# Editing an antibody against a GST N-terminal domain-containing protein

The target, a GST N-terminal domain-containing protein from Oceanospirillaceae: MKYALYYYDSCPFCQRVLRVLPNVNVPVEKRNVAQHAHFRNEQYAATHRTTVPCLLIEDGDQQQWMFESADIIRYLQTL

The starting antibody Fv: VH: QITLKESGPTLVKPTQTLTLTCTVSGFKLTKYNVHWIRQPPGKALEWLGVIYAEGFLHYNAAFMSRLTITKDNSKNQVVLTMNNMDPVDTATYYCARSDMFTDSFDYWGQGTLVTVSS VL: DIQMTQSPSSLSASVGDRVTITCKASQDVEELVAWYQQKPGKAPKLLIYDATNRATGVPDRFSGSGYGTDFTFTISSLQPEDIATYFCQQLGELPTTFGQGTKLEIK

Predicted complex (target, then binder):
């Protein structure tokens, strides 16, 4: 299982997710969509959405794109 | 000293487009978020939308078909445009800033009353 | 959208009284509530953020409490300059929404 968080710094909902990351027991890659346009492009290509925060969950060839900071936090805290 | 000030017309006719400018001082628009909020006379505040430090936007769905927010970081200006004004849009319009951590509105403009009538 | 229901709508109290105002959120917003003071003809002023934290320069008589859906704002000893309308804001989701306000008057 690989995890990546799509975010930008000024977003308060993104900051809520970022604050829990130190206590999550698995690595979560941080993908700043404001600094690197290709992250925003790949999120849009996969989901037709640009809203952040967004968590990409990869299990082999399968991908799940999770939106909403509360759902993301709840999920990360189960790991 | 941190300040925000709204400027623009105080009287608008129905169907016309409202344009308001929020001019900020004492902070950089590249570091803080700016919101537009309105208060109809005697009623609760209504949030209209935000432009983030990086330039991303979020509009209240109730207004998003009529609403545009833009900014010019070098001029310290945030601009609200609202199309197809109606007398029910009569309100005091505020801009306010927030930071990315608390998201509370720590500094507000004094507001400008916009009256929509024929 | 999350509705913020504030009570009472108006309140009359004497200098020195303890004043309590409540807000109920229609959904769980954790601690993500702010409280504002608005004097007639003026912009709102932030008093409390994250339900319990006083903003810079706010006197100790102002406090807040709550988590989830039920929130309380308290003035421990009412002063003459506290005449204003007070309202809550939820910041748990967009659109951020506000209570209808409590108009506070001195007897």
């Amino acid at each position: 299982m690989k995890y990546a968080l799509y975010y930008y710094d000024s977003c308060p909902f993104c900051q809520r997710v970022l604050r829990v990351l130190p206590n999550v027991n698995v690595p979560v890659e941080k993908r700043n969509v404001a600094q690197h346009a290709h992250f925003r492009n790949e999120q849009y290509a996969a989901t037709h959405r640009t809203t952040v925060p967004c968590l990409l969950i990869e299990d082999g060839d399968q991908q799940q794109w999770m939106f909403e900071s509360a759902d993301i936090i709840r999920y990360l805290q189960t790991l | 000293q941190i300040t925000l000030k709204e400027s623009g017309p105080t009287l608008v006719k129905p169907t016309q487009t409202l344009t308001l400018t929020c001019t900020v001082s004492g902070f950089k628009l590249t570091k803080y978020n700016v919101h537009w909020i309105r208060q109809p006379p005697g009623k609760a505040l209504e949030w209209l939308g935000v432009i983030y430090a990086e330039g991303f936007l979020h509009y209240n769905a109730a207004f998003m078909s009529r609403l545009t927010i833009t900014k010019d970081n070098s001029k310290n200006q945030v601009v609200l445009t609202m199309n197809n004004m109606d007398p029910v849009d009569t309100a005091t319009y505020y801009c306010a800033r927030s930071d990315m951590f608390t998201d509370s509105f720590d500094y507000w403009g004094q507001g400008t009353l916009v009256t929509v009538s024929s | 959208d999350i509705q913020m229901t504030q009570s009472p709508s108006s309140l009359s109290a004497s200098v020195g009284d303890r004043v309590t105002i409540t807000c109920k959120a229609s959904q769980d917003v954790e601690e993500l509530v702010a409280w504002y003071q608005q004097k007639p003809g003026k912009a709102p002023k932030l008093l409390i953020y994250d339900a319990t934290n006083r903003a810079t320069g706010v006197p100790d008589r102002f406090s807040g409490s709550g988590y989830g859906t039920d929130f309380t704002f308290t003035i421990s000893s009412l002063q003459p300059e506290d005449i204003a309308t007070y309202f809550c804001q939820q910041l748990g989701e967009l659109p951020t929404t506000f209570g209808q306000g409590t108009k506070l008057e001195i007897k």

The site combines target loop residues (Tyr8 through Cys11, Val33, Ala34) with helical ones (Pro12, Phe13, Gln15, Arg16, Arg19, Arg40, Ala70). HC and LC mark the antibody's heavy and light chains, each numbered sequentially.

Every verdict on binding comes from a prediction, and the structures too are computed rather than measured. Each mutant is compared with the incumbent, the best design so far.

## 1. HC Phe56→Tyr

Problem: HC Phe56, in CDR-H2, nestles against target Tyr8, Val33, Ala34 and Arg40. What does adding a hydroxyl do?

Solution: The predicted loss is large, and the start remains the incumbent. No reliable binding geometry emerges, but burying a polar group in this largely nonpolar patch may be costly.

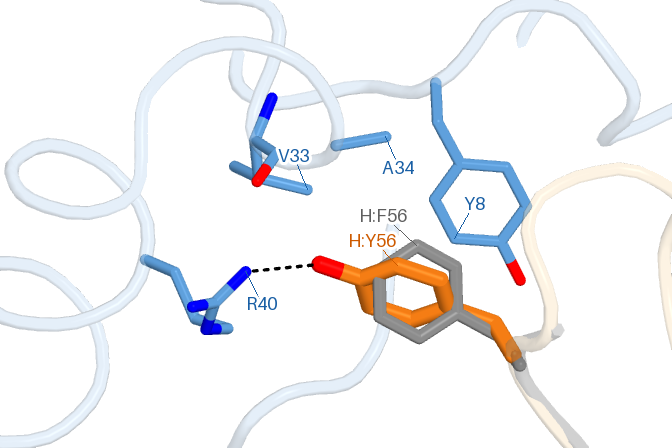
HC Phe56→Tyr, with the old side chain gray, the new one orange, and target Tyr8, Val33, Ala34 and Arg40 blue. Only one of the repeated predictions is pictured each time, with dashes for its possible hydrogen bonds; the description keeps to bonds found in a majority of the models.

## 2. HC Phe56→Leu, HC Asp103→Leu, LC Leu32→Ser

Problem: HC Phe56 covers the target's Tyr8 patch, HC Asp103 (CDR-H3) meets target Pro12, and LC Leu32 (CDR-L1) meets target Arg16. How do two leucines and a serine compare?

Solution: They come out behind in the prediction. Their placement is uncertain; smaller side chains at HC 56 and LC 32 could both sacrifice packing.

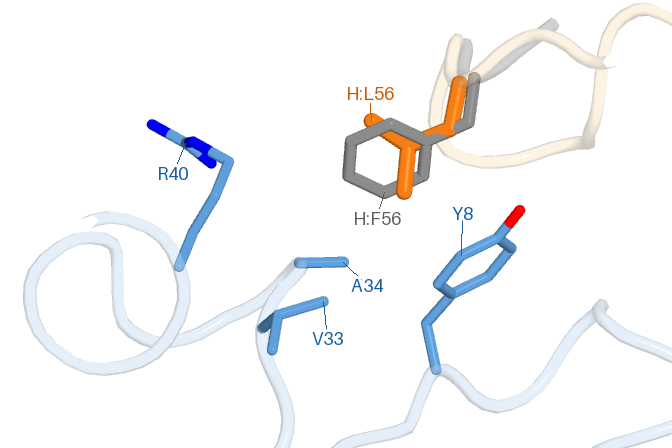
HC Phe56→Leu beside target Tyr8, Val33, Ala34 and Arg40.

## 3. LC Leu94→Arg

Problem: LC Leu94, in CDR-L3, rests on target Phe13. What happens with a charged replacement?

Solution: The prediction is essentially unchanged, so the incumbent stays. Arginine also lies against Phe13, its carbon stem probably standing in for leucine.

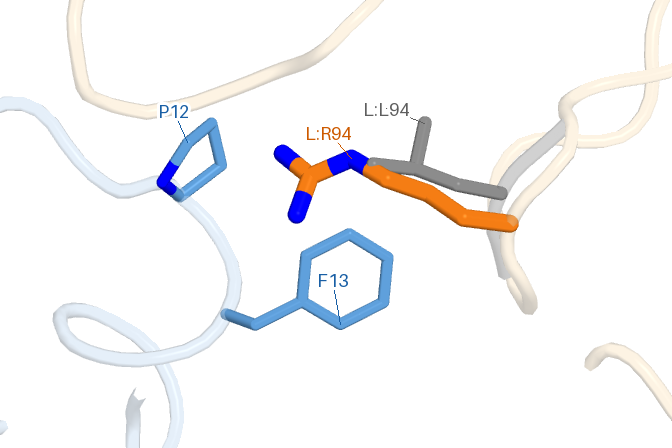
LC Leu94→Arg beside target Pro12 and Phe13.

## 4. HC Phe101→Thr, LC Leu94→Lys

Problem: HC Phe101, in CDR-H3, leans on target Gln15, and LC Leu94 on target Phe13. What if both become more polar?

Solution: The pair is expected to hurt and is dropped. Contacts are unresolved. Since LC 94 tolerates arginine, the missing ring is a plausible cause, though it is not tested alone.

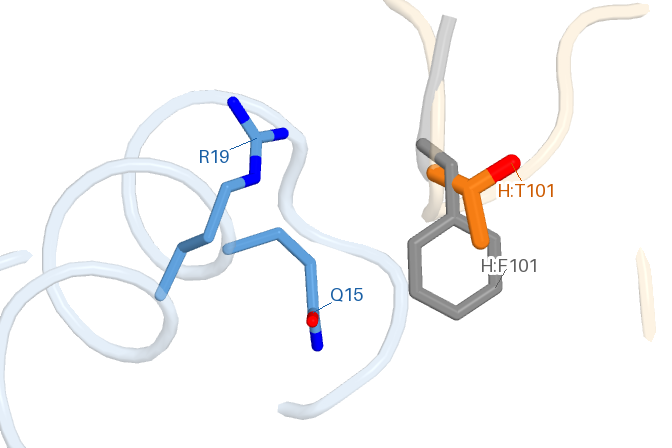
HC Phe101→Thr near target Gln15 and Arg19.

## 5. HC Phe56→Ala

Problem: The HC Phe56 ring spans target Tyr8, Val33, Ala34 and Arg40. What if only a methyl group remains?

Solution: This mutant is expected to be a much weaker binder. It cannot be placed reliably, but alanine is presumably too short to bridge those residues.

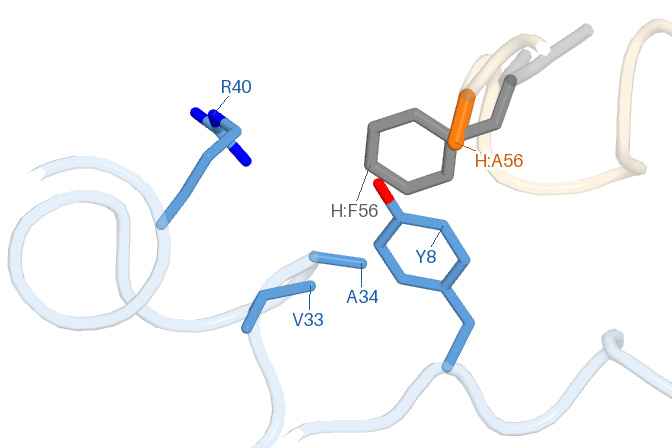
HC Phe56→Ala with target Tyr8, Val33, Ala34 and Arg40.

## 6. HC Ala53→Ser, LC Gly92→Gln

Problem: HC Ala53 (CDR-H2) grazes target Ser10, while LC Gly92 (CDR-L3) brushes target Phe13 and Arg16. How do larger, polar residues fare?

Solution: The result is a predicted loss. Both could form hydrogen bonds, but without a dependable structure the cause stays open.

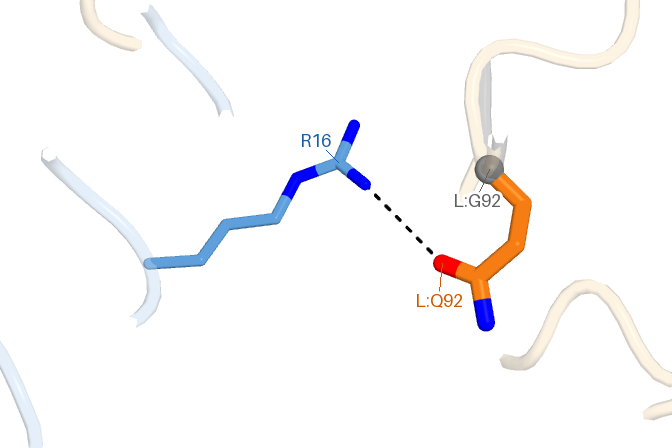
LC Gly92→Gln near target Arg16.

## 7. LC Gly92→Glu

Problem: LC Gly92 only skims target Phe13 and the positively charged Arg16. What does a negative charge do here?

Solution: Glutamate comes out behind in the prediction, with no settled arrangement. Any attraction to Arg16 apparently fails to repay the cost of replacing glycine.

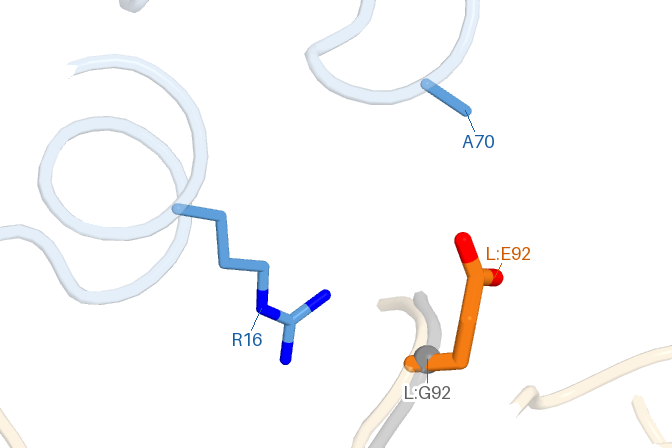
LC Gly92→Glu with target Arg16 and Ala70.

## 8. HC Tyr52→Trp

Problem: HC Tyr52, in CDR-H2, presses against target Tyr8 and Cys11. How does a bigger aromatic compare?

Solution: The modelled interface deteriorates sharply. The new contacts are uncertain, but the double ring may be too bulky beside this target loop.

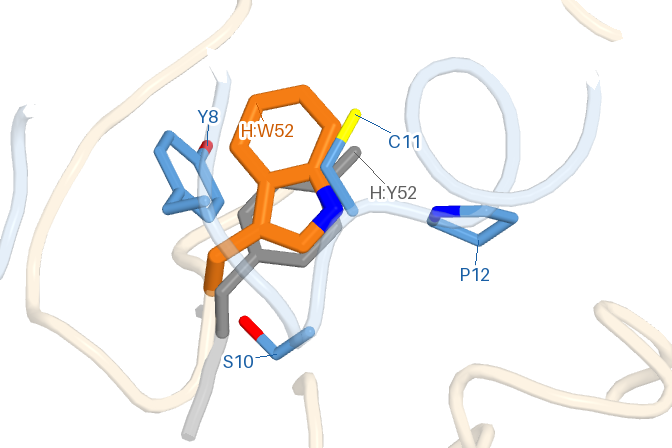
HC Tyr52→Trp beside target Tyr8, Ser10, Cys11 and Pro12.

## 9. LC Gly92→Ile

Problem: LC Gly92 sits at the fringe of target Phe13 and Arg16. What about a hydrophobic side chain?

Solution: Isoleucine is expected to hurt, and yields no trustworthy geometry. With glutamate and the glutamine-containing mutant also behind, the loop may need glycine's small size or backbone freedom.

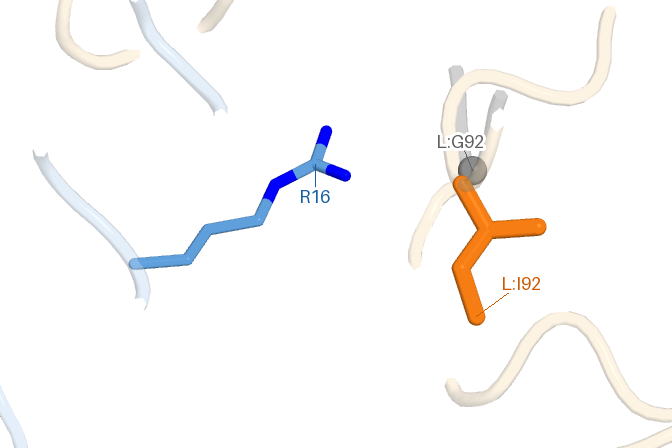
LC Gly92→Ile near target Arg16.

## 10. HC Tyr52→Phe, HC Phe56→Tyr, LC Glu93→Arg

Problem: HC Tyr52 and Phe56 both contact target Tyr8, while LC Glu93 (CDR-L3) hardly reaches target Phe13. What follows from moving a hydroxyl between the rings and reversing a charge?

Solution: A large predicted loss follows, with the complex poorly defined. HC Phe56→Tyr does similar damage alone, so the other edits cannot be judged.

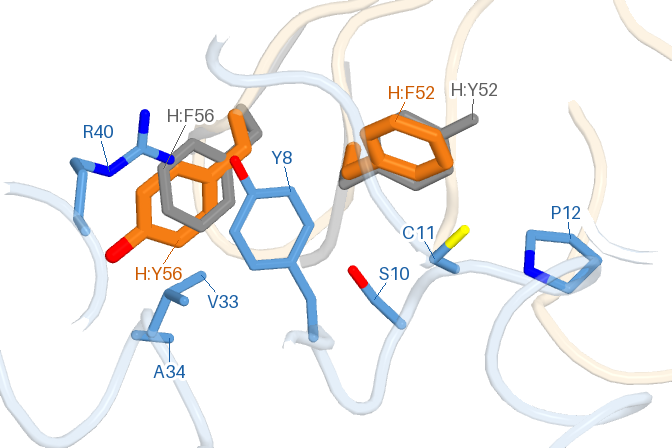
HC Phe56→Tyr and Tyr52→Phe around target Tyr8, Cys11, Val33, Ala34 and Arg40.

## 11. HC Phe56→Leu, LC Leu91→Tyr, LC Leu94→Ile

Problem: HC Phe56 covers the target's Tyr8 patch. In CDR-L3, the LC Leu91 backbone hydrogen-bonds to target Arg16, and LC Leu94 touches target Phe13. What does reshaping all three do?

Solution: The modelled interface deteriorates, leaving no clear contacts to read. Both mutants with leucine at HC 56 lose less than the alanine mutant, hinting that nonpolar bulk partly replaces the ring.

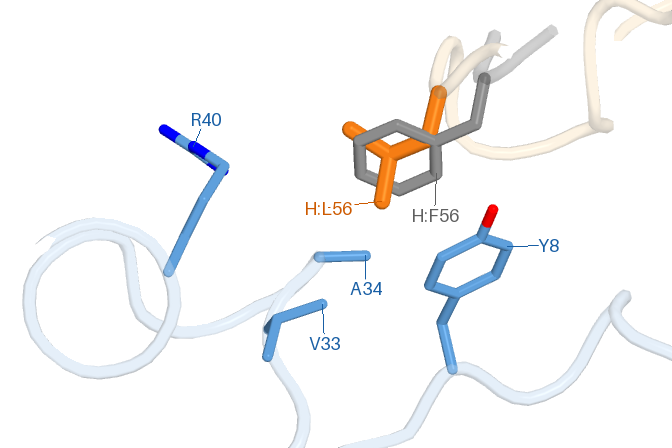
HC Phe56→Leu among target Tyr8, Val33, Ala34 and Arg40.

## 12. HC Asp103→Met, LC Glu93→Ser

Problem: HC Asp103 lies against target Pro12, and LC Glu93 grazes target Phe13. What happens when both acids are replaced?

Solution: This is a predicted gain, and both edits enter the incumbent. HC Met103 reaches target Pro12 and Phe13, while LC Ser93 stays peripheral. Target Arg16 gains salt bridges to LC Glu30 and Glu31 but loses its bond to the LC Leu91 backbone. Methionine plausibly suits the nonpolar surface better than aspartate, although neither edit is isolated.

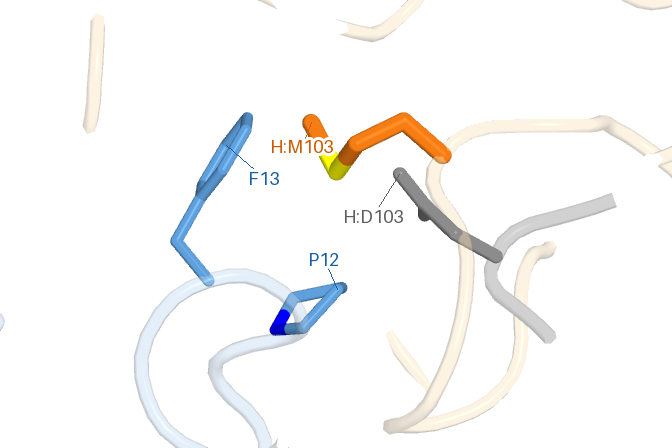
HC Asp103→Met beside target Pro12 and Phe13.

## 13. LC Leu32→Trp

Problem: LC Leu32 sits against target Arg16. How does a broad aromatic ring fare there?

Solution: Tryptophan comes out ahead in the prediction and is kept. It still contacts Arg16, which regains the LC Leu91 backbone bond and gives up the salt bridges to LC Glu30 and Glu31. An aromatic face may suit arginine's flat, charged end better than leucine does.

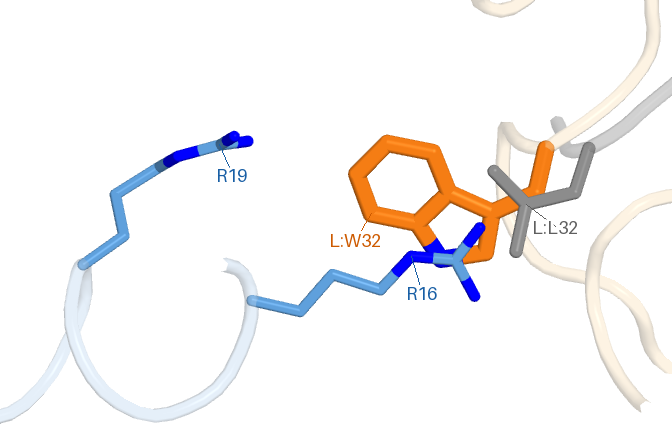
LC Leu32→Trp with target Arg16 and Arg19.

## 14. HC Met100→Ala

Problem: HC Met100, in CDR-H3, touches target Asp9, Ser10 and Gln15. What does trimming it do?

Solution: The modelled interface improves, and alanine carries forward. It retains only the Ser10 contact, and HC Tyr52 stops packing against that same serine. Lost contacts do not explain a gain; perhaps methionine crowds this polar spot.

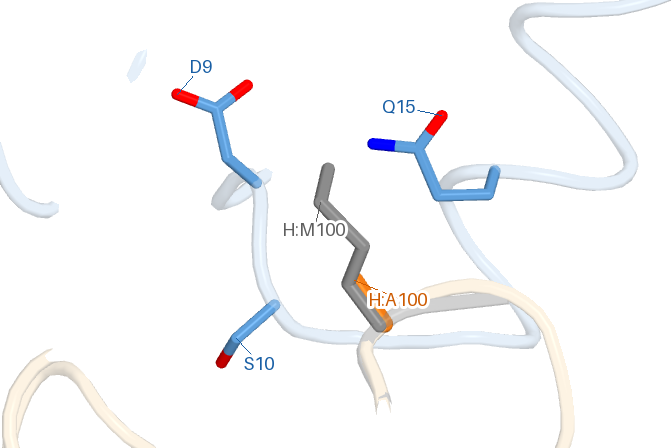
HC Met100→Ala beside target Asp9, Ser10 and Gln15.

## 15. LC Leu91→Asn, LC Ser93→Trp

Problem: LC Leu91 bonds to target Arg16 through its backbone, and LC Ser93 scarcely meets target Phe13. What do an amide and a large ring change?

Solution: The mutant falls far behind in the prediction and is dropped. Yet LC Asn91 adds side-chain hydrogen bonding to Arg16 while keeping the backbone bond, and LC Trp93 contacts target Glu68 and Ala70. These contacts leave the loss unexplained.

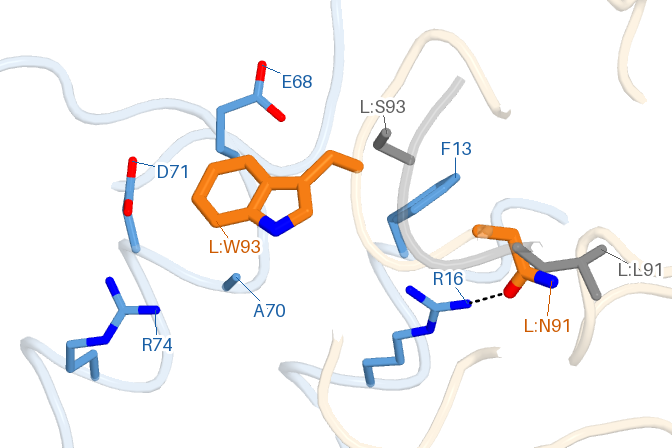
LC Ser93→Trp and Leu91→Asn near target Phe13, Arg16, Glu68 and Ala70.

## 16. HC His58→Asp, LC Trp32→Tyr, LC Leu91→Thr

Problem: HC His58 (CDR-H2) has no consistent target contact, while LC Trp32 and the LC Leu91 backbone engage target Arg16. How does this combination fare?

Solution: It is expected to be a stronger binder and becomes the incumbent. LC Tyr32 stays against Arg16 and hydrogen-bonds to target Arg19. LC Thr91 keeps the backbone bond to Arg16, now joined by the LC Gly92 backbone, and HC Asp58 just brushes target Tyr8. Better hydrogen bonding to the arginines may be responsible, but no single edit can take the credit.

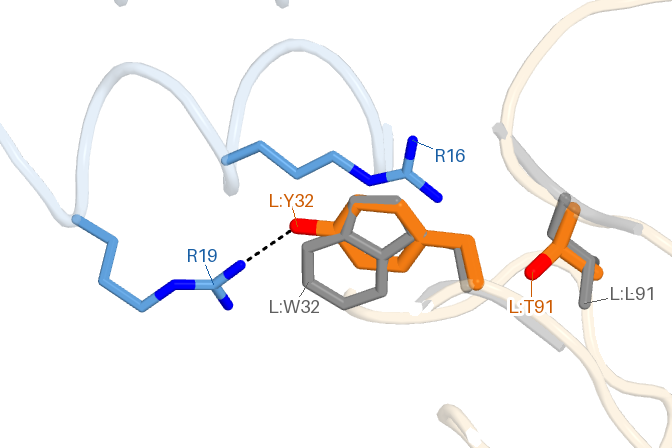
LC Trp32→Tyr and Leu91→Thr with target Arg16 and Arg19.

## What this target wants

Mutant 16 is the best design overall, far ahead of the start in the prediction: VH: QITLKESGPTLVKPTQTLTLTCTVSGFKLTKYNVHWIRQPPGKALEWLGVIYAEGFLDYNAAFMSRLTITKDNSKNQVVLTMNNMDPVDTATYYCARSDAFTMSFDYWGQGTLVTVSS VL: DIQMTQSPSSLSASVGDRVTITCKASQDVEEYVAWYQQKPGKAPKLLIYDATNRATGVPDRFSGSGYGTDFTFTISSLQPEDIATYFCQQTGSLPTTFGQGTKLEIK

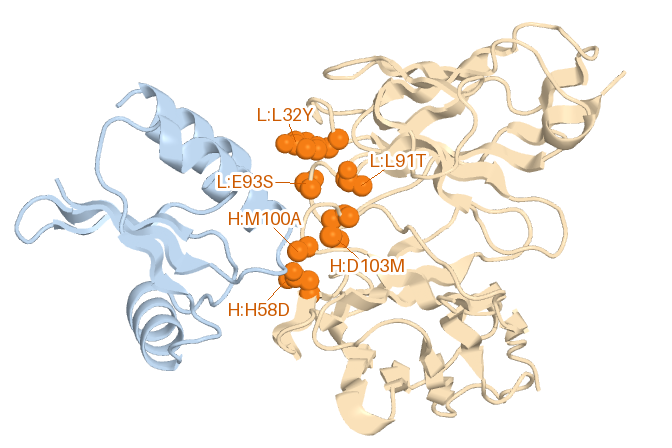
The final complex, with the target pale blue, the binder pale orange, and side chains that differ from the start as orange spheres.

Against the target's loops, the predictions favor keeping HC Phe56 and Tyr52, both beside target Tyr8. HC Asn33 and Glu54 hydrogen-bond to target Ser10 in the starting and final models, though neither is varied. Nearby, small alanine is preferred to methionine at HC 100.

Against the helical surface, they favor an aromatic at LC 32 on target Arg16, with backbone hydrogen bonds from LC 91 and Gly92. Support for LC Tyr32 and Thr91, for HC Met103 on target Pro12 and Phe13, and for HC Phe101 on target Gln15 comes only from combined edits. LC 94 can cover Phe13 with either leucine or arginine.

The predictions argue against shrinking HC Phe56 or giving it a hydroxyl, enlarging HC Tyr52, adding a side chain at LC Gly92, and pairing LC Asn91 with Trp93, despite that pair's extra contacts.